The surface that this nanobody covered on its target, a DUF736 domain-containing protein from Rhizobium, consisted of beta strands and their neighboring loops. It offered exposed backbone for hydrogen bonding and a mix of hydrophobic and charged side chains.

Target sequence: MTTIGKFKKSNNNAFSGGIFTVELQSSDVHIIPFSTPVSANAPSHRVIVGGVEIGVAWTRLAPKDGHYLRLDLDEPSFAAPIYADLFKDQIGEGFTLVLARGATPQGGG

Starting binder: QVQLVESGGGLVQAGGSLRLSCAASGLTLSNYNTGWFRQAPGKEREFVAAIFTDGSTDYADSVKGRFTISRDNSKNTQYLQMNSLKPEDTAVYYCAADVPDSYYSYGSILYWGQGTQVTVSS

This is the structural model for those sequences.
Amino acid sequence: MTTIGKFKKSNNNAFSGGIFTVELQSSDVHIIPFSTPVSANAPSHRVIVGGVEIGVAWTRLAPKDGHYLRLDLDEPSFAAPIYADLFKDQIGEGFTLVLARGATPQGGG
Amino acid sequence: QVQLVESGGGLVQAGGSLRLSCAASGLTLSNYNTGWFRQAPGKEREFVAAIFTDGSTDYADSVKGRFTISRDNSKNTQYLQMNSLKPEDTAVYYCAADVPDSYYSYGSILYWGQGTQVTVSS
């Protein structure tokens, strides 16, 4: 699928990397876990670009890798929200952000 | 509404075993991808194990070969059998349920239980 970013995981379960699409081009992207226990259906991470929060990430369960993060990015300059999945690379220490197709609007509700 | 209730946690000696249960109400577990996460003090929640709607399973490397996830559909309950426990397995264990992938299955769909404490003494 379409790769739109690459990330590395830090020791505190945060991710640092870049996103490169027509609508978003930044190498200063941070995916930072919420420090408090999550509620029943809250996001697990916030997504910060250049010091500004532009979205959140949700923990999802899927075959193959067991789990992944689904990023939901939306800021006023986007024509539509960007949904993307962060998967652990098969080889090496990195993570690959892949554009998610067929996504519905946030939370279905 | 949806509830996931964990039980079976407790204090156990290293090398021992525990079986965690997660009873669900408000959803049918066999229609969900379900699993377990854990969170130790001062650490972020980490993946432990999952069982998917097709019956396949996956495990974190740190527990593979020691932990087994299973599901009893007649009781709407999933289990985590934990063998050969180590002090580093000490954590609060959370049950989770996620809607299977579909065209409209994004956002806040993952449900969490409130957790059960597992303490492994050396």

Numbering ran sequentially along each chain, with no antibody scheme. All structures and effects on binding were a prediction model's presumably reasonable guesses, and none was measured.

At the start, binder N33 in CDR1 and D98 in CDR3 hydrogen bonded to the backbone of target L61, and D98 also formed a salt bridge with target R60. Binder F37, F47 and F52 gathered around the same leucine. Each candidate was built on the best design so far, called the reference, and its edits were kept only if it improved on that design.

The first candidate combined D to Y at position 58, D to E at position 98 and G to F at position 107. Its predicted recognition of the target was poorer than the reference's. Binder D58, in CDR2, had hydrogen bonded to the backbone of target G66, and binder G107 had grazed target W58. The candidate could not be placed reliably. A longer acid at position 98 may have fitted badly against target R60 and L61, but no edit was isolated.

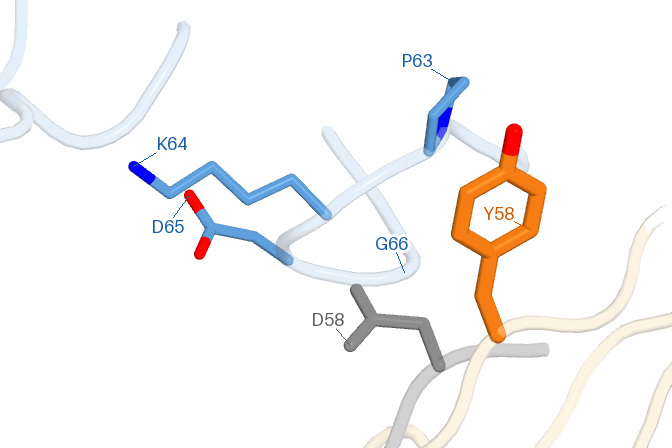
D to Y at position 58, with the old side chain gray, the new one orange and target P63, K64, D65 and G66 blue. Each close-up shows one of several predicted models, with close polar atoms joined by dashes; a bond that most other predictions lack is treated as absent in the text.

Carrying G to D at position 55, D to N at position 58 and L to E at position 110, the binder was expected to attach about as firmly as before. Position 55 made no lasting contact either way. Binder N58 stayed against target G66 without the hydrogen bond, while binder E110 gave up the leucine's contact with target T59 and only brushed N41. Neither lost interaction appeared essential here.

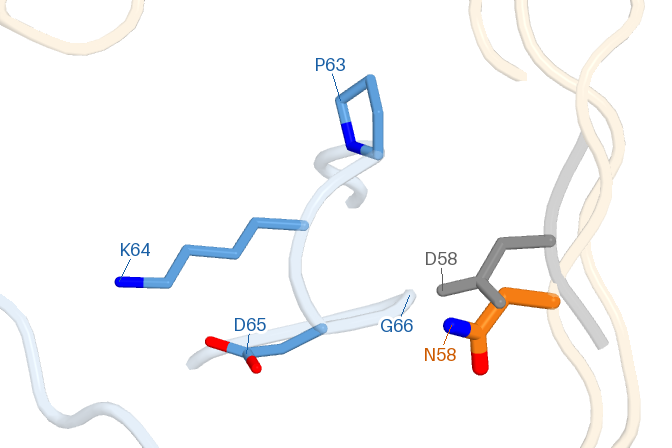
D to N at position 58, beside target P63, K64, D65 and G66.

Introduced alone, D to V at position 98 produced a predicted loss in binding. No dependable pose emerged, but valine's branched hydrocarbon side chain could neither pair with target R60 nor hydrogen bond to the L61 backbone. This suggested that the site needed a polar group.

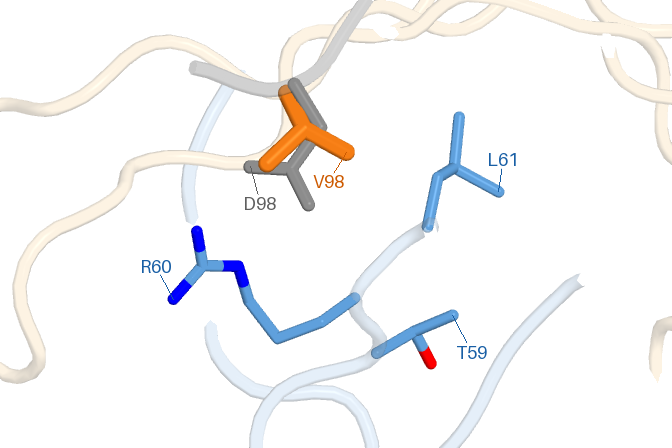
D to V at position 98, overlaid on the reference pose near target T59, R60 and L61.

Together, D to Y at position 58, Y to G at position 103 and G to F at position 107 made the modelled binder stickier toward the target. Binder Y58 lay along target K64, D65 and G66, and binder F107 reached target W58, D72 and Y83. Position 103 lost only a faint touch on target G102 and A103. The new rings plausibly buried more surface, although the credit could not be divided. Both had appeared in the first candidate, which cast further suspicion on its glutamate. All three edits entered the reference.

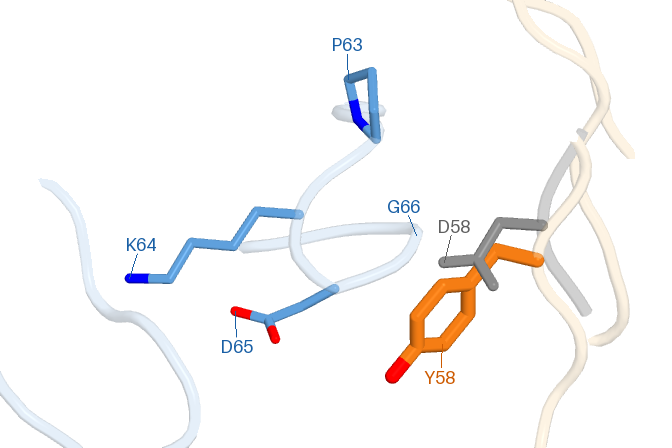
D to Y at position 58, alongside target P63, K64, D65 and G66.

The computed consequence of D to L at position 98, S to H at position 105 and Y to W at position 106 was greatly weakened binding. Binder S105 had made no steady contact, and Y106 had only skimmed target R60 and R70. The new arrangement was uncertain. Leucine, like valine, removed the polar group facing target R60 and L61, though the two bulkier rings could also have contributed.

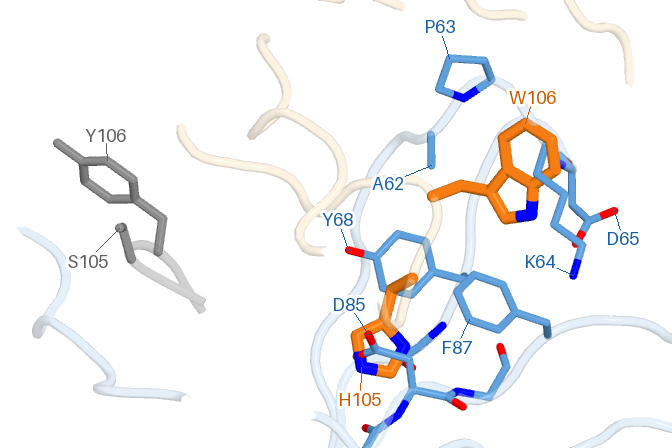
Y to W at position 106 and S to H at position 105, overlaid on the reference pose near target residues including A62 to D65 and A84 to F87.

A candidate with G to A at position 35, Y to E at position 58 and V to E at position 99 was predicted to be a less potent binder. In the reference, G35 sat at the edge of target L61, and the binder's V99 backbone hydrogen bonded to target R60. With no trustworthy pose, one possible explanation was that binder E58 exchanged aromatic packing for a negative charge near target D65.

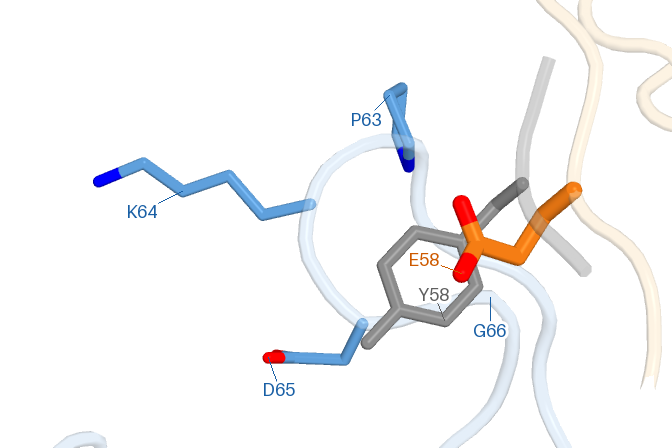
Y to E at position 58, with target P63, K64, D65 and G66.

With Y to F at position 104, Y to D at position 106 and I to P at position 109, predicted recognition was far poorer. Binder Y104 had hydrogen bonded to target R70 and rested against R70, Y83 and A100, whereas binder Y106 and I109 made only glancing contacts. Phenylalanine lacked the tyrosine's hydroxyl, and proline might have distorted CDR3, but the complex was too uncertain to distinguish these possibilities.

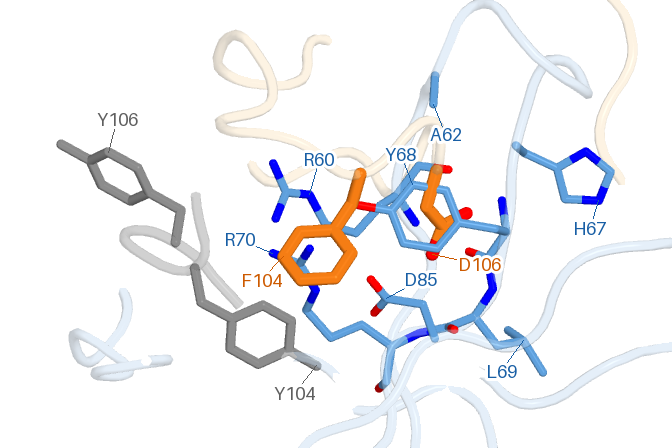
Y to F at position 104 and Y to D at position 106, overlaid on the reference pose near target residues including R60, R70 and D85.

Carrying A to S at position 96 and I to L at position 109, the binder was expected to hold on with roughly equal firmness. Position 96 still grazed target L61, and position 109 kept a light touch on target N41 while leaving R60. Binder F47 also lost its contact with target L61. These modest edits at lightly engaged positions seemed tolerated, and the reference stood.

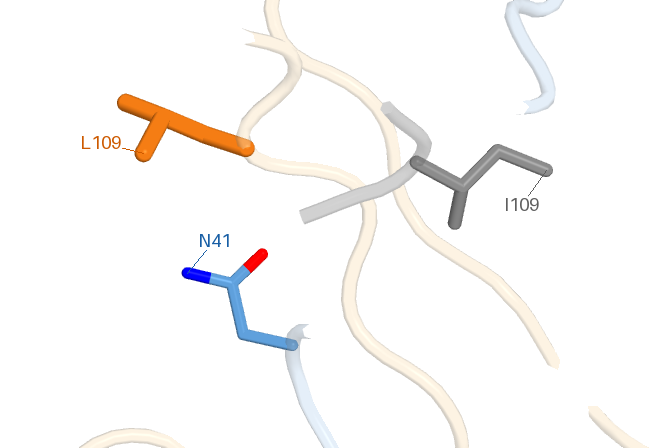
I to L at position 109, near target N41, with the old binder overlaid on the new pose.

Introducing G to R at position 103, Y to N at position 104 and I to P at position 109 produced a large predicted loss in binding. Binder G103 had no stable partner, but asparagine probably could not replace the Y104 ring against target R70, Y83 and A100. No pose was credible, and since proline again accompanied the loss of that tyrosine, their effects remained entangled.

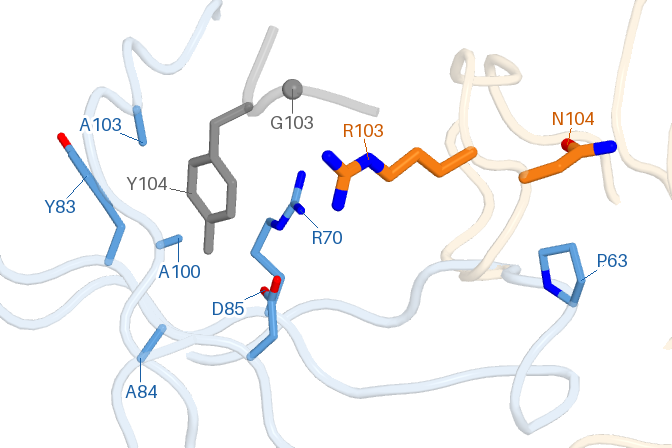
Y to N at position 104 and G to R at position 103, overlaid on the reference pose near target residues including R70, Y83, A100 and A103.

S to L at position 105 and L to I at position 110 rendered the binder stickier in the prediction. Where serine had been unengaged, binder L105 settled against target Y83, A100, R101 and G102. Binder I110 met target T59, whereas the leucine had by then only brushed target N41. The pose also shifted: binder G103 and W112 formed backbone-to-backbone hydrogen bonds with target A103 and A40 respectively, binder F37 reached target H67, and binder E44 left target P33. Added hydrophobic packing and backbone pairing probably both helped. Both edits were carried forward.

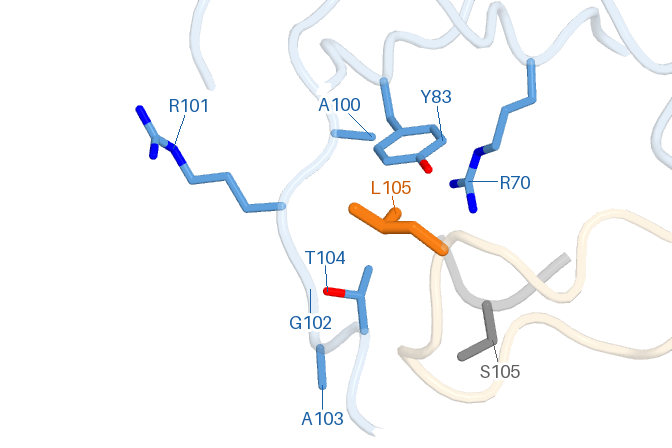
S to L at position 105, near target R70, Y83 and A100 to T104, with the old binder overlaid on the new pose.

The modelled consequence of Y to N at position 58, D to E at position 101 and L to S at position 105 was essentially preserved binding. Binder S105 surrendered the leucine's packing, and the bond between binder G103 and target A103 disappeared. Binder N58 covered less of the target but hydrogen bonded to its P63 backbone, and binder E101 bridged to target R60 as well as R70. Polar gains may have offset packing losses. The reference was unchanged.

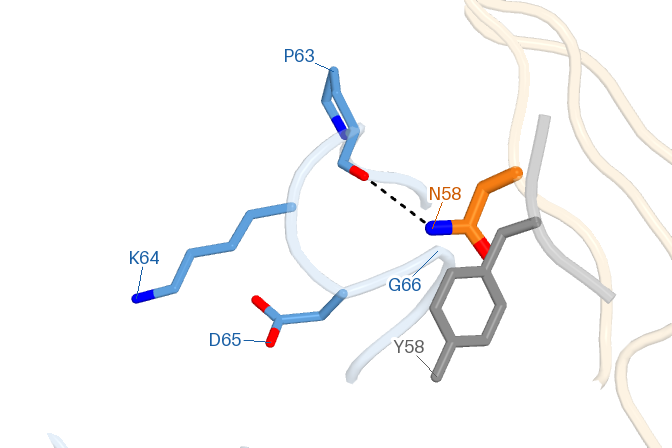
Y to N at position 58, next to target P63, K64, D65 and G66.

F to P at position 107 was predicted to make the binder more potent. Since the shift in pose, binder F107 had merely skimmed target R60. Proline lightly touched target P105, and binder Y104 gained contact with target T104. These small differences hardly explained the result, though proline may have steadied a useful loop shape. The edit joined the reference.

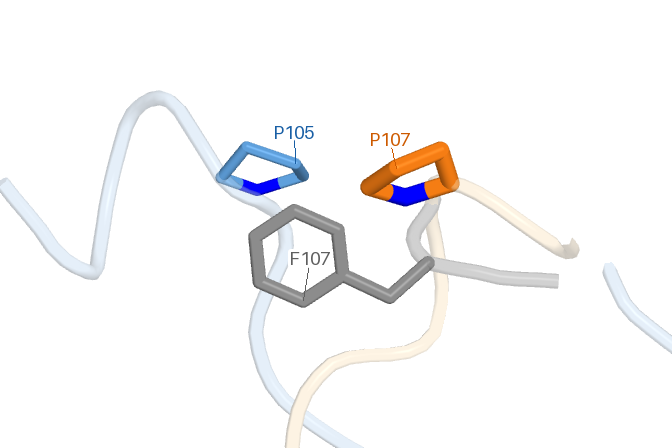
F to P at position 107, beside target P105.

In the candidate with Y to N at position 58, D to W at position 98 and Y to I at position 104, computed recognition was far poorer. Its placement was unresolved. Binder N58 had been tolerated in earlier combinations, so suspicion fell on the bulky tryptophan facing target R60 and L61, and on the loss of the binder's Y104 ring from target A103, T104 and P105.

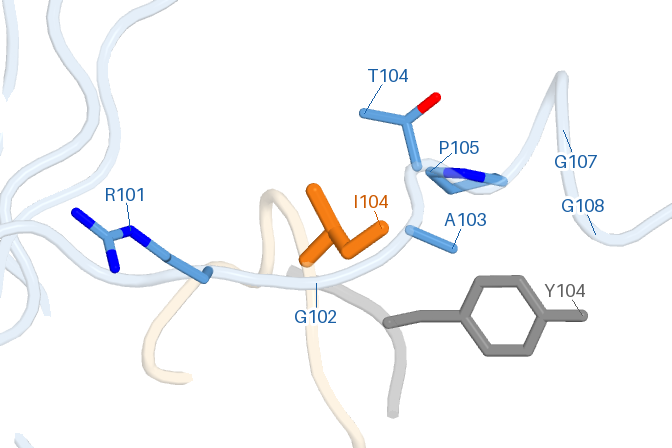
Y to I at position 104, overlaid on the reference pose near target R101 to P105, G107 and G108.

Carrying only N to D at position 33, the binder was expected to attach much less firmly. Binder D33 still lay against target L61, but the hydrogen bond to its backbone was gone. The likely reason was that asparagine's amide could donate a hydrogen to a backbone carbonyl, while the similarly shaped, charged aspartate could not.

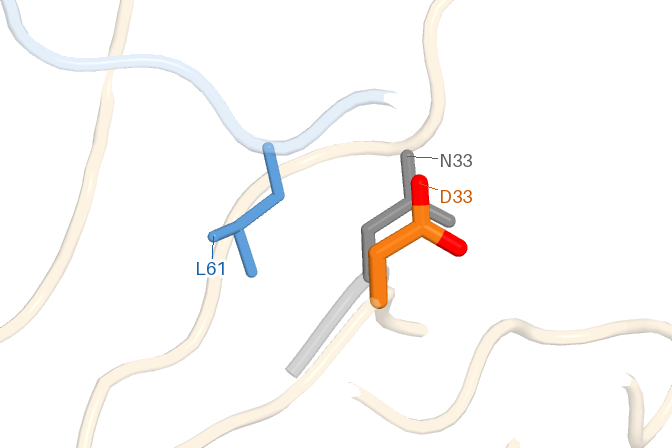
N to D at position 33, beside target L61.

Introduced into the reference, S to R at position 108 produced a predicted loss in binding. The serine had nestled against target W58, whereas arginine lay against target R60, bringing two positive charges together. Binder I109 gained contact with target N41, but binder Y106 lost target Y83. Repulsion and added bulk were plausible causes.

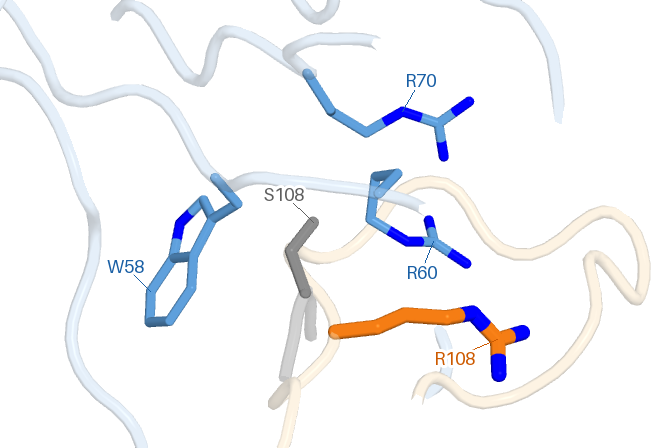
S to R at position 108, with target W58, R60 and R70.

Pairing N to D at position 33 with Y to A at position 106 left the modelled binder less sticky. Binder D33 again lacked the hydrogen bond to target L61. Binder A106 only grazed target Y83, where tyrosine had rested on both Y83 and P105. The setback was smaller than with the aspartate alone, a difference these contacts did not explain.

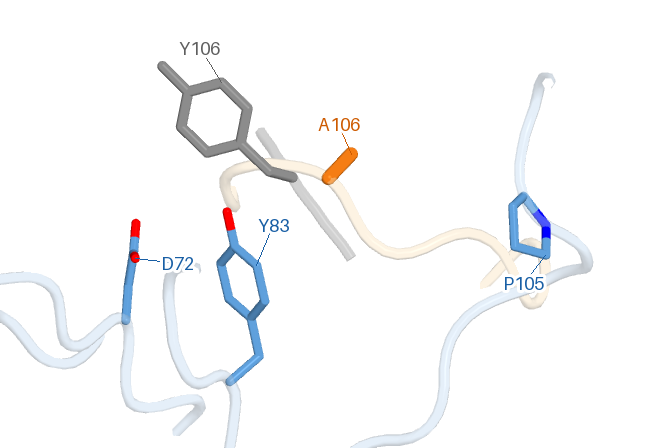
Y to A at position 106, near target D72, Y83 and P105.

The predicted consequence of S to A at position 108 was weakened binding. Alanine kept contact with target W58 and added R60. Farther along the loop, however, binder G103 lost its backbone bond to target A103, and binder Y104 moved from target A103 and T104 to G102. Since both a small and a large replacement had fared worse, serine's hydroxyl may have helped organize CDR3.

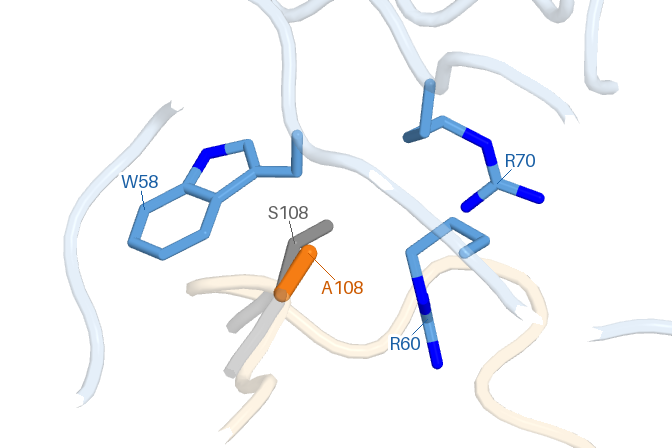
S to A at position 108, with target W58, R60 and R70.

F to G at position 52, D to N at position 98 and Y to A at position 106 were together predicted to make the binder more potent. Binder G52 retained only a trace of contact with target P63, giving up L61 and A62. Binder N98 lost the salt bridge yet stayed against target R60 and L61 and kept the hydrogen bond to the L61 backbone. Binder A106 left target Y83 and P105 to brush R60 and R70. Meanwhile, binder D101 gained salt bridges to both arginines and binder Y58 reached target P63, although binder Y104 lost target T104 and binder L105 lost a backbone bond to target A103. Removing two rings may have let the loops settle differently, but no single edit could be credited. All three were kept.

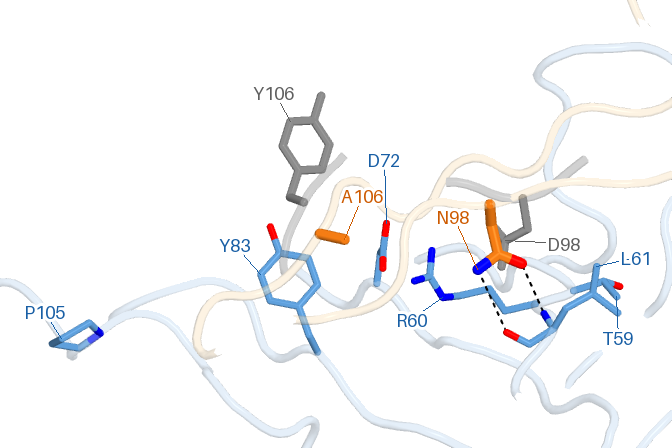
D to N at position 98 and Y to A at position 106, with target T59, R60, L61, D72, Y83 and P105.

That candidate was the best overall, with predicted binding far better than the starting design's. It differed from the start in carrying G52, Y58, N98, G103, L105, A106, P107 and I110.

Final binder: QVQLVESGGGLVQAGGSLRLSCAASGLTLSNYNTGWFRQAPGKEREFVAAIGTDGSTYYADSVKGRFTISRDNSKNTQYLQMNSLKPEDTAVYYCAANVPDSGYLAPSIIYWGQGTQVTVSS

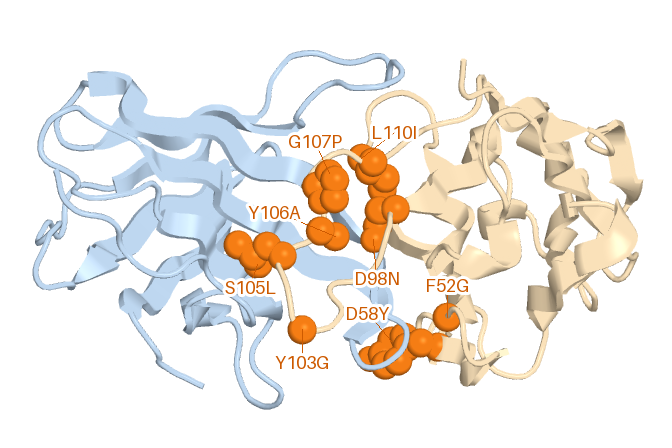
The whole final complex, with the target pale blue, the binder pale orange and the side chains that differ from the start as orange spheres.

The predictions favored a binder anchored on target R60 and L61. At binder position 33, they preferred asparagine, which hydrogen bonded to the target's L61 backbone. At position 98, they accepted a short polar side chain, aspartate or asparagine, that bonded to the same residue, so the salt bridge there appeared dispensable in the final setting. An acid at binder position 101 paired with target R60 and R70 despite lying near target D85, while the backbones of binder V99, P107 and S108 also held target R60. Proline was preferred to phenylalanine at position 107, and serine was favored at position 108, where it ultimately hydrogen bonded to target D72.

Around this polar center, the favored design supplied hydrophobic cover: binder F37, F47 and I110 around target L61, binder Y58 along target P63 to G66, and binder L105 against target Y83 and A100. The predictions disfavored aspartate at binder position 33, hydrophobic residues at 98, and arginine or alanine at 108. Less certainly, because the edits came in groups, they also argued against a longer side chain at 98, replacing the tyrosine at 104 and placing proline at 109.